User: The target is a nucleotidyltransferase from Saprospirales, possibly just one domain of it, and the binder is a nanobody.

Target sequence: MIDKIKESLFQASEIIKEQASNIGDATKEKSQQLIDDWLKVFRRLEEYGFKITSFGLSVALSPSLEVEMEGDAKIFDLEHIKELLEENSSSSSLSSIFKAIKTTYEMHDKISSQTYDVVLLKVFVKITPEIKVVLGEPKLFL

Starting nanobody: QVQLQESGGGLVQAGGSLRLSCAASGNIFSSRVMGWYRQAPGKEREFVAAINRKGNTAYADSVKGRFTISRDNAKNTVYLQMNSLKPEDTAVYYCASMTLTYWGQGTQVTVSS

Predicted starting complex, target first:
């Protein structure tokens, strides 16, 4: 899965190189390094048992990458997420992801006892990364 | 500290069955999500199955319906029952805690046609 993403990112990097002649080399270099760092994060999440379920590239003045991943909510429950957070406390990106999942569970548990089968991660890779967490079943978005 | 030791690997014909065991020492087994990974020659290590402390399980799509993970907390042991084995299942199988902190040494499984 990650190897297919790398091939797609290579094709996208050619598009980004063309656009970078218009926006400057420092921005291009920072964007490429950010994407490379996040690919390592996604590979680590795959090792933990998440699956990549969607991959999208937004090509604009500031290009961005959208990745969706899902995990089994019975495996990735609050106690396991706390353990993963402890294990990854030195990683800024991984700790942010696990903190977001932990917070989502804690806030949800205040308002509902409903349980779900899926943890869905949505990660937007850009200069200011955005992380979205959804508890529930994946939905198709158009 | 924590040690994980796999056993039960070997050579088996396609369509056959094999049961792997993972004995854990130390005090974290019953409180942790445990799992199995595998690595074929020339490939990245991949997730196979996981089991939480309550017995809930998850499987890689490639093994669903053929493999069953289970645990015996009294024996500090995790099992992987592998049925309907295919040559593509040939790999070194590793037991791990699902924080990926503790790993076994691995046991070879070879499936011949």
């Amino acid at each position: 899965m990650i190897d297919k993403i790398k091939e797609s990112l290579f094709q996208a990097s050619e598009i980004i190189k063309e656009q970078a002649s218009n926006i400057g080399d420092a921005t291009k270099e920072k964007s490429q390094q950010l994407i490379d760092d996040w690919l390592k994060v996604f590979r680590r999440l795959e090792e933990y048992g998440f699956k990549i379920t969607s991959f999208g590239l937004s090509v604009a003045l500031s290009p961005s990458l959208e990745v969706e991943m899902e995990g089994d909510a019975k495996i990735f429950d609050l106690e396991h997420i706390k353990e993963l957070l402890e294990e990854n406390s030195s990683s800024s990106s991984l700790s942010s992801i696990f903190k977001a999942i932990k917070t989502t569970y804690e806030m949800h548990d205040k308002i509902s006892s409903q349980t779900y089968d899926v943890v869905l991660l949505k990660v937007f890779v850009k200069i200011t990364p955005e992380i979205k967490v959804v508890l529930g079943e994946p939905k198709l978005f158009l | 500290q924590v040690q994980l030791q796999e056993s039960g690997g070997g050579l088996v014909q396609a369509g056959g069955s094999l049961r792997l065991s993972c004995a854990a020492s130390g005090n974290i087994f019953s409180s942790r999500v445990m799992g199995w990974y595998r690595q074929a020659p020339g490939k990245e290590r991949e997730f196979v199955a996981a089991i939480n402390r309550k017995g809930n399980t998850a499987y890689a799509d490639s093994v669903k319906g053929r493999f069953t993970i289970s645990r015996d907390n009294a024996k500090n042991t995790v099992y992987l029952q592998m049925n309907s084995l295919k040559p593509e299942d040939t790999a070194v199988y590793y037991c791990a805690s699902m924080t990926l902190t503790y790993w076994g040494q691995g046991t070879q499984v070879t499936v011949s046609s």

What is the site like?

Model: Target helices supply Arg44, Glu47, Tyr48, His80, Glu83, Leu84 and Glu87, loops add Lys74 and Ile75, and strands add Lys51 and Asp72. Charges thus mingle with greasy and aromatic side chains. All structures and outcomes here are computed predictions, with no assay behind them. Numbering is sequential along each chain, not by an antibody scheme. Swaps are always in the binder, and each design is compared with the template, the best so far.

User: How does p.Val33Thr with p.Asn52Asp fare?

Model: The pair is predicted to be strongly deleterious. In the template, CDR1's Val33 rests on target Ile75 and His80, while CDR2's Asn52 hydrogen-bonds to the target's Lys74 backbone. The design has no reliable pose, so the cause is unclear.

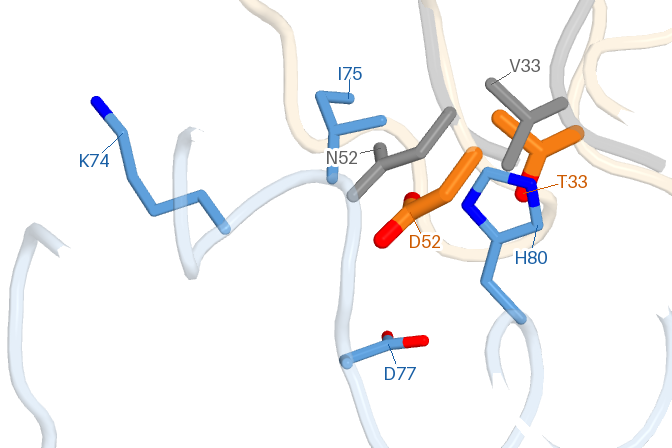
Swaps p.Val33Thr and p.Asn52Asp near target Lys74, Ile75 and His80, with old side chains gray, new ones orange and target residues blue. In every panel, a dashed line is a polar contact in that particular model; only those that persist from model to model count as bonds in the text.

User: What about p.Arg32Gln with p.Ile51Thr?

Model: These are predicted to be neutral, and the template stays. Old and new side chains alike only graze the target, position 32 at Glu83 and position 51 at Ile75, which may explain the indifference.

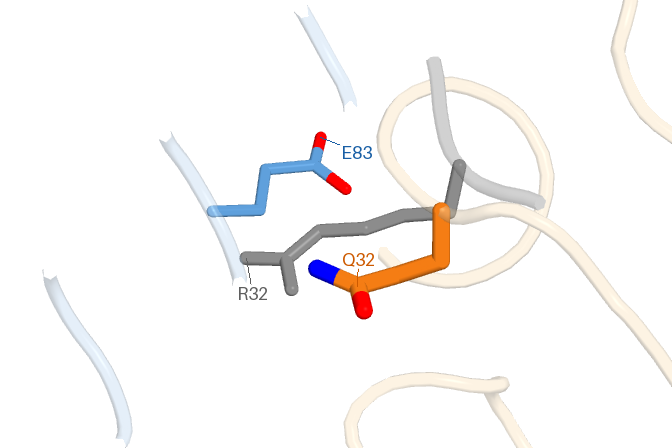
Swap p.Arg32Gln beside target Glu83.

User: And p.Val33Phe with p.Asn56Gln?

Model: That design is computed to be very unfavorable. Phenylalanine may crowd Val33's place against target Ile75 and His80, while glutamine lengthens a CDR2 side chain lying on target Lys74. No dependable pose shows which matters.

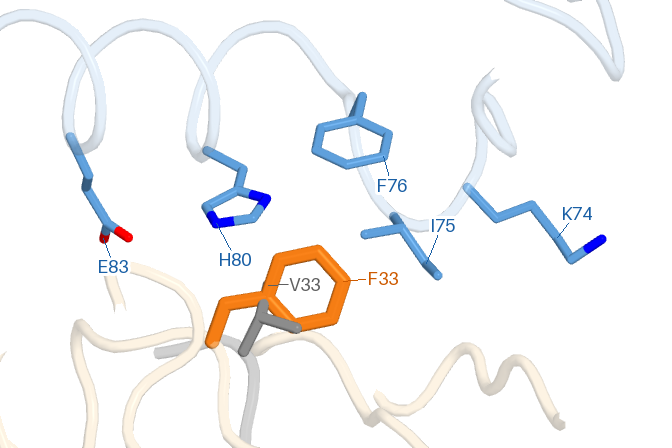
Swap p.Val33Phe with target Ile75, Phe76 and His80.

User: What do p.Ala58Leu and p.Leu100His do?

Model: They are predicted to be beneficial, and this design becomes the template. In CDR3, Leu100 lies against target Glu47 and Tyr48. Histidine keeps that packing and adds hydrogen bonds to target Arg44 and the Glu47 backbone, so a polar ring seems to suit this charged patch. In CDR2, Leu58 touches target Asp72 and Ile75, as alanine does. Binder Thr99 also gains a backbone hydrogen bond to target Tyr48. Neither swap can be credited alone.

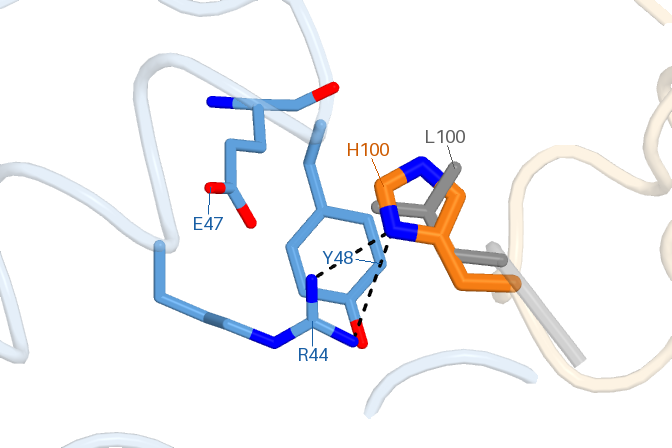
Swap p.Leu100His with target Arg44, Glu47 and Tyr48.

User: How about p.Ser31Asn with p.Thr99Met?

Model: They are predicted to be severely damaging. Ser31 in CDR1 merely brushes target Glu83, but Thr99 nestles against Glu83, Leu84 and Glu87. Methionine may be too long there, though the model finds no trustworthy placement.

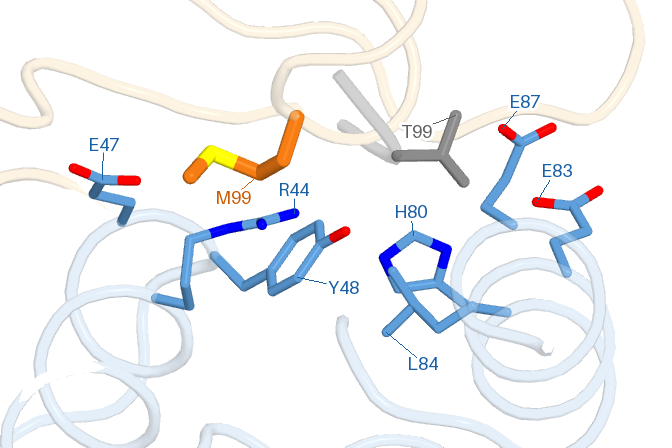
Swap p.Thr99Met among target Tyr48, Glu83, Leu84 and Glu87.

User: And p.Leu58Lys with p.Thr99His?

Model: This pair is computed to be highly unfavorable, with no credible pose. Lysine puts a charge where leucine meets target Asp72 and the greasy Ile75, and histidine puts a ring in Thr99's place. Either could be responsible.

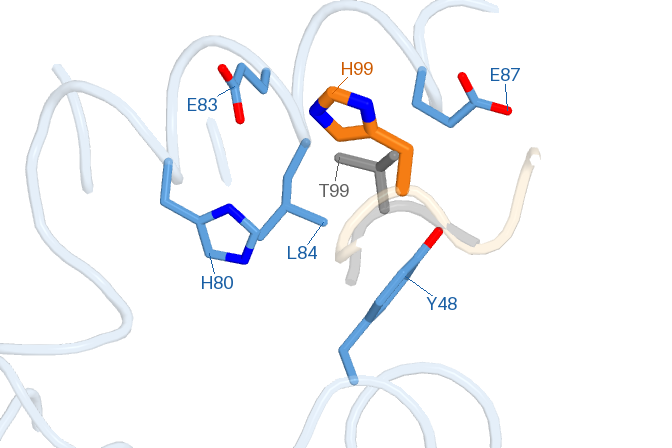
Swap p.Thr99His laid onto the template's pose, near target Glu83, Leu84 and Glu87.

User: What comes of p.Ile51Val with p.Met98Ile?

Model: The result is predicted to be strongly deleterious. Val51 skims target Ile75 much as isoleucine does. In CDR3, Met98 lightly touches target Tyr48, His80 and Leu84, whereas Ile98 presses on Tyr48, and neighboring Thr99 loses its backbone bond to that tyrosine. Branching might disturb the loop, but the contacts hardly explain so large a drop.

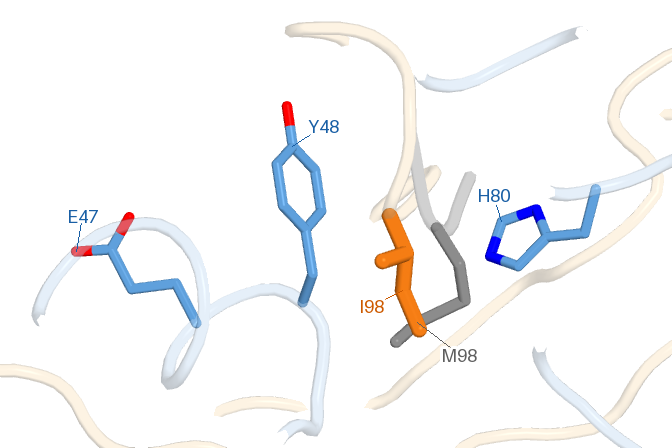
Swap p.Met98Ile with target Glu47, Tyr48 and His80.

User: What about p.Val33Pro with p.Thr99Ile?

Model: Together they are predicted to be very damaging, and no pose is convincing. Proline constrains the backbone beside target Ile75 and His80, while isoleucine removes a hydroxyl near target Glu83 and Glu87. Both are plausible costs.

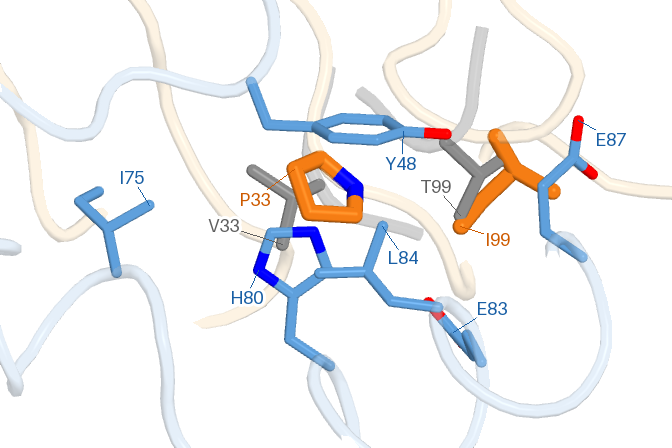
Swaps p.Val33Pro and p.Thr99Ile with target Ile75, His80, Glu83 and Glu87.

User: And p.Val33Ser with p.His100Asp?

Model: These are computed to be sharply unfavorable, leaving the placement uncertain. Serine offers less greasy surface than valine. Aspartate could pair with target Arg44, but it gives up histidine's ring against Tyr48 and may repel Glu47.

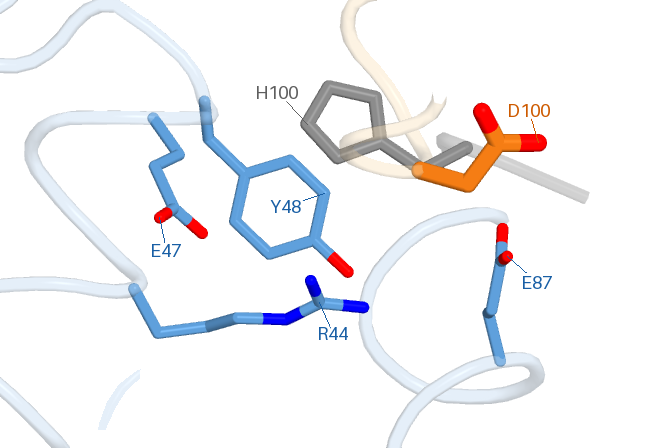
Swap p.His100Asp with target Arg44, Glu47 and Tyr48.

User: How does p.Val33Ile with p.Asn52Asp do?

Model: It is predicted to be strongly deleterious. Ile33 keeps valine's contact with target His80 but loses Ile75. Asp52 lies against both, without asparagine's hydrogen bond to the target's Lys74 backbone. Aspartate's side chain cannot donate such a bond, which may contribute.

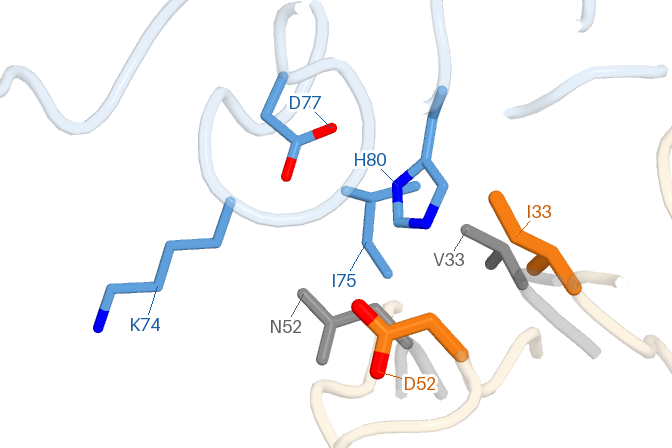
Swaps p.Asn52Asp and p.Val33Ile with target Lys74, Ile75, Asp77 and His80.

User: What of p.Arg53Tyr with p.Asn56Trp?

Model: The design is computed to be unfavorable. Trp56 keeps asparagine's contact with target Lys74, reaches Ile75 and hydrogen-bonds to Asp72. However, CDR2's Arg53 lies against target Glu79, and tyrosine finds no lasting partner. The template's salt bridge from binder Glu44 to target Lys6 also goes. These losses may outweigh tryptophan's additions.

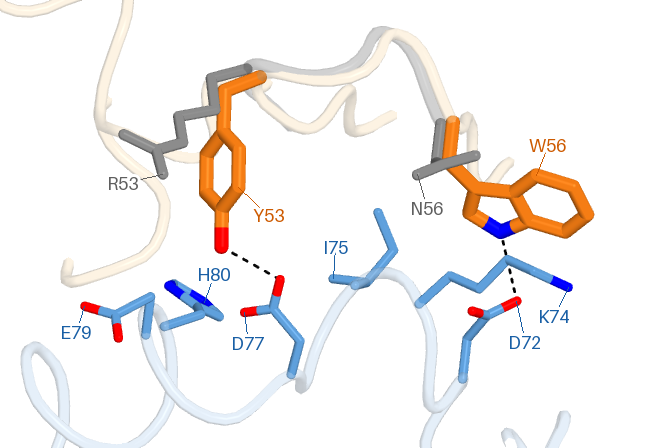
Swaps p.Asn56Trp and p.Arg53Tyr with target Asp72, Lys74, Ile75 and Glu79.

User: And p.Arg53Glu with p.Thr101Gly?

Model: They are predicted to be severely damaging, with no reliable pose. Glutamate would bring a like charge toward target Glu79, and glycine removes the CDR3 threonine that hydrogen-bonds to target Glu87. Both probably suit this acidic helical surface poorly.

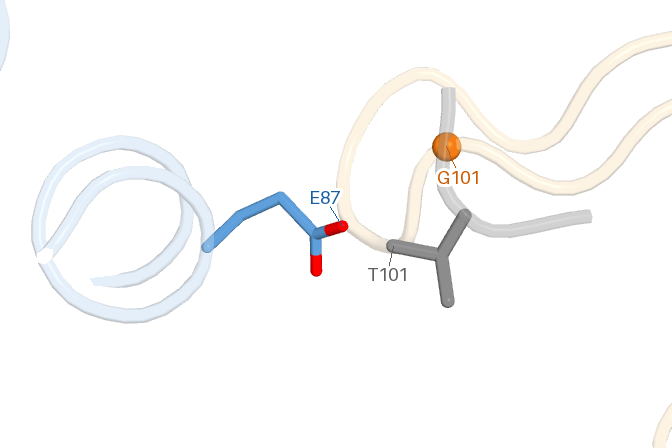
Swap p.Thr101Gly laid onto the template's pose, beside target Glu87.

User: What happens with p.Asn56Val and p.Thr57Asp?

Model: The pair is predicted to be deleterious. Val56 still rests on target Lys74, but Asp57 loses threonine's light touch on target Asp72 and Ile75, perhaps through repulsion from Asp72. Binder Glu44 gives up its bridge to target Lys6 and lies against Arg43.

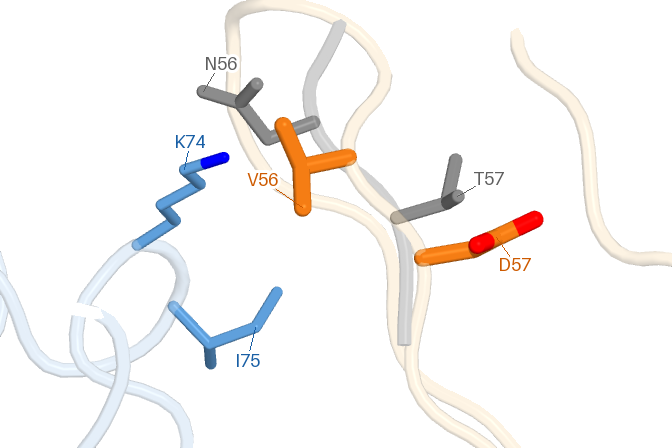
Swaps p.Asn56Val and p.Thr57Asp near target Lys74 and Ile75.

User: How about p.Ser31Leu with p.Asn56Asp?

Model: This design is predicted to be advantageous and becomes the template. Asp56 lies on target Lys74 as asparagine does, and its opposite charge may help, though no salt bridge appears. Leu31 has no persistent target contact, but neighboring Arg32 now forms a salt bridge with target Glu83. The gain comes despite binder Val33 and Leu58 leaving target Ile75, and Thr99 leaving target Leu84.

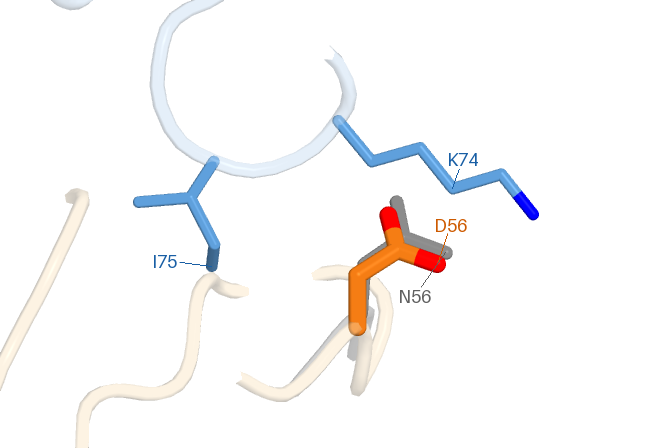
Swap p.Asn56Asp with target Lys74 and Ile75.

User: What about p.Ile51Val with p.Met98Asn?

Model: It is computed to be very unfavorable. In this template Ile51 grazes target Ile75, and Met98 rests on target Tyr48. The design cannot be placed with confidence, so contacts offer no explanation.

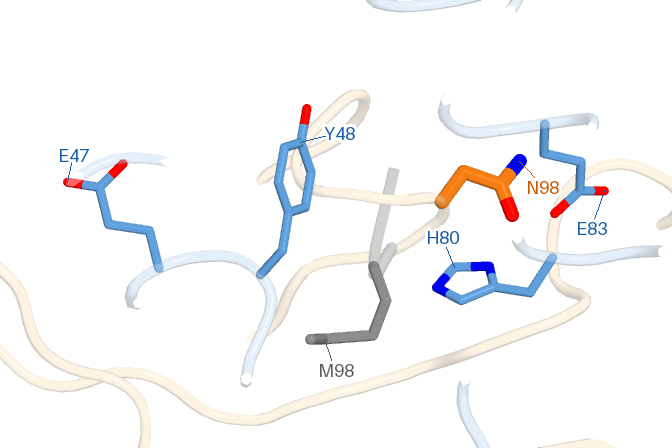
Swap p.Met98Asn laid onto the template's pose, near target Tyr48 and His80.

User: And p.Phe29Ser with p.Met98Asn?

Model: These are predicted to be beneficial, giving a new template. Position 29 in CDR1 makes no lasting target contact either way. Asn98 replaces methionine's packing with hydrogen bonds to the target's Tyr48 backbone and His80, which plausibly suits these polar groups. In the framework, Phe47 settles on target Glu47 and Tyr48, while Tyr37 lets go of Glu47.

Asn98 also appears in the previous design, so the accompanying swap matters. That casts suspicion on p.Ile51Val, although threonine there is tolerated alongside p.Arg32Gln, and Ser29 may help indirectly.

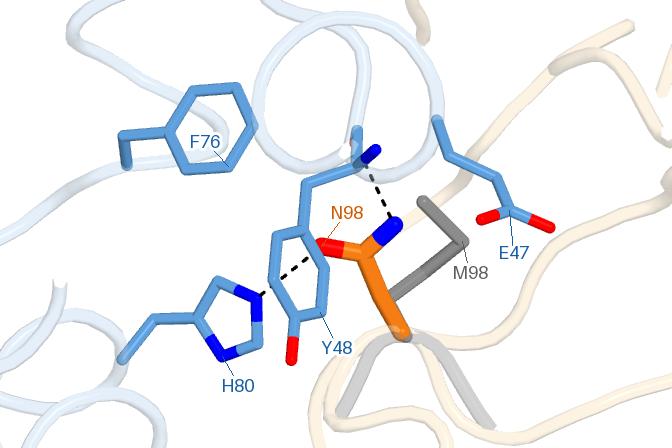
Swap p.Met98Asn with target Glu47, Tyr48, Phe76 and His80.

User: What do p.Asp56Asn and p.Asn98Met do?

Model: Those reversions are computed to be unfavorable, so the template stays. Asn56 still touches target Lys74, but Met98 trades asparagine's hydrogen bonds for packing on target Tyr48, and binder Thr99 loses its backbone bond there. Ser29 remains, so the comparison supports Asp56 and Asn98 as a pair without separating them.

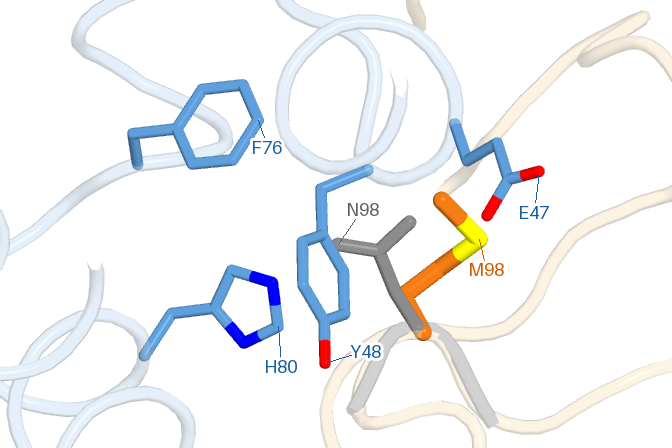
Swap p.Asn98Met with target Glu47, Tyr48, Phe76 and His80.

User: Which design is best overall?

Model: The one carrying p.Phe29Ser, p.Ser31Leu, p.Asn56Asp, p.Ala58Leu, p.Met98Asn and p.Leu100His. It is predicted to be far more favorable than the start, with a confidently modelled interface.

Its sequence: QVQLQESGGGLVQAGGSLRLSCAASGNISSLRVMGWYRQAPGKEREFVAAINRKGDTLYADSVKGRFTISRDNAKNTVYLQMNSLKPEDTAVYYCASNTHTYWGQGTQVTVSS

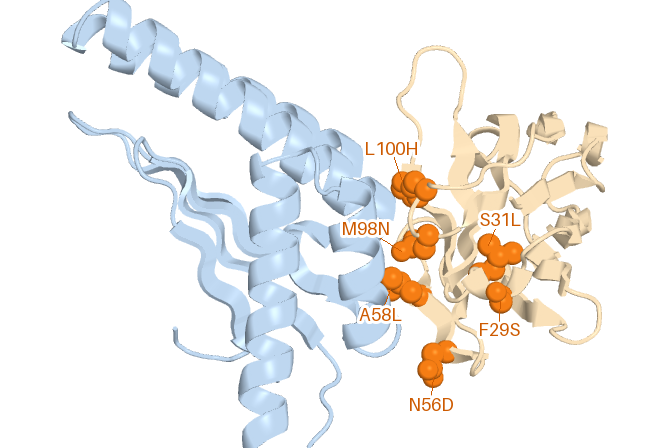
The whole final complex, with the target pale blue, the binder pale orange and side chains that differ from the start as orange spheres.

User: So what does this target want from a binder?

Model: The predictions favor a CDR3 rich in hydrogen bonds: Asn98 toward the target's Tyr48 backbone and His80, a compact Thr99 against Glu83, His100 toward Arg44, and Thr101 toward Glu87. In CDR1 and CDR2, they favor Val33 on target His80, Asn52's amide at the Lys74 backbone, Asp56 beside Lys74, and Leu58 on Gly49 and Asp72.

Opposite charges complete the modelled interface, pairing binder Arg32, Glu44, Arg45 and Asp61 with target Glu83, Arg43, Glu47 and Lys51, respectively. Binder Phe47 adds aromatic packing on target Tyr48.

The predictions disfavor designs that replace Val33, enlarge Thr99, remove Arg53, shorten Ile51 to valine, or put aspartate at binder positions 52, 57 or 100. Every swap comes paired with another, so these cautions are inferences about each position.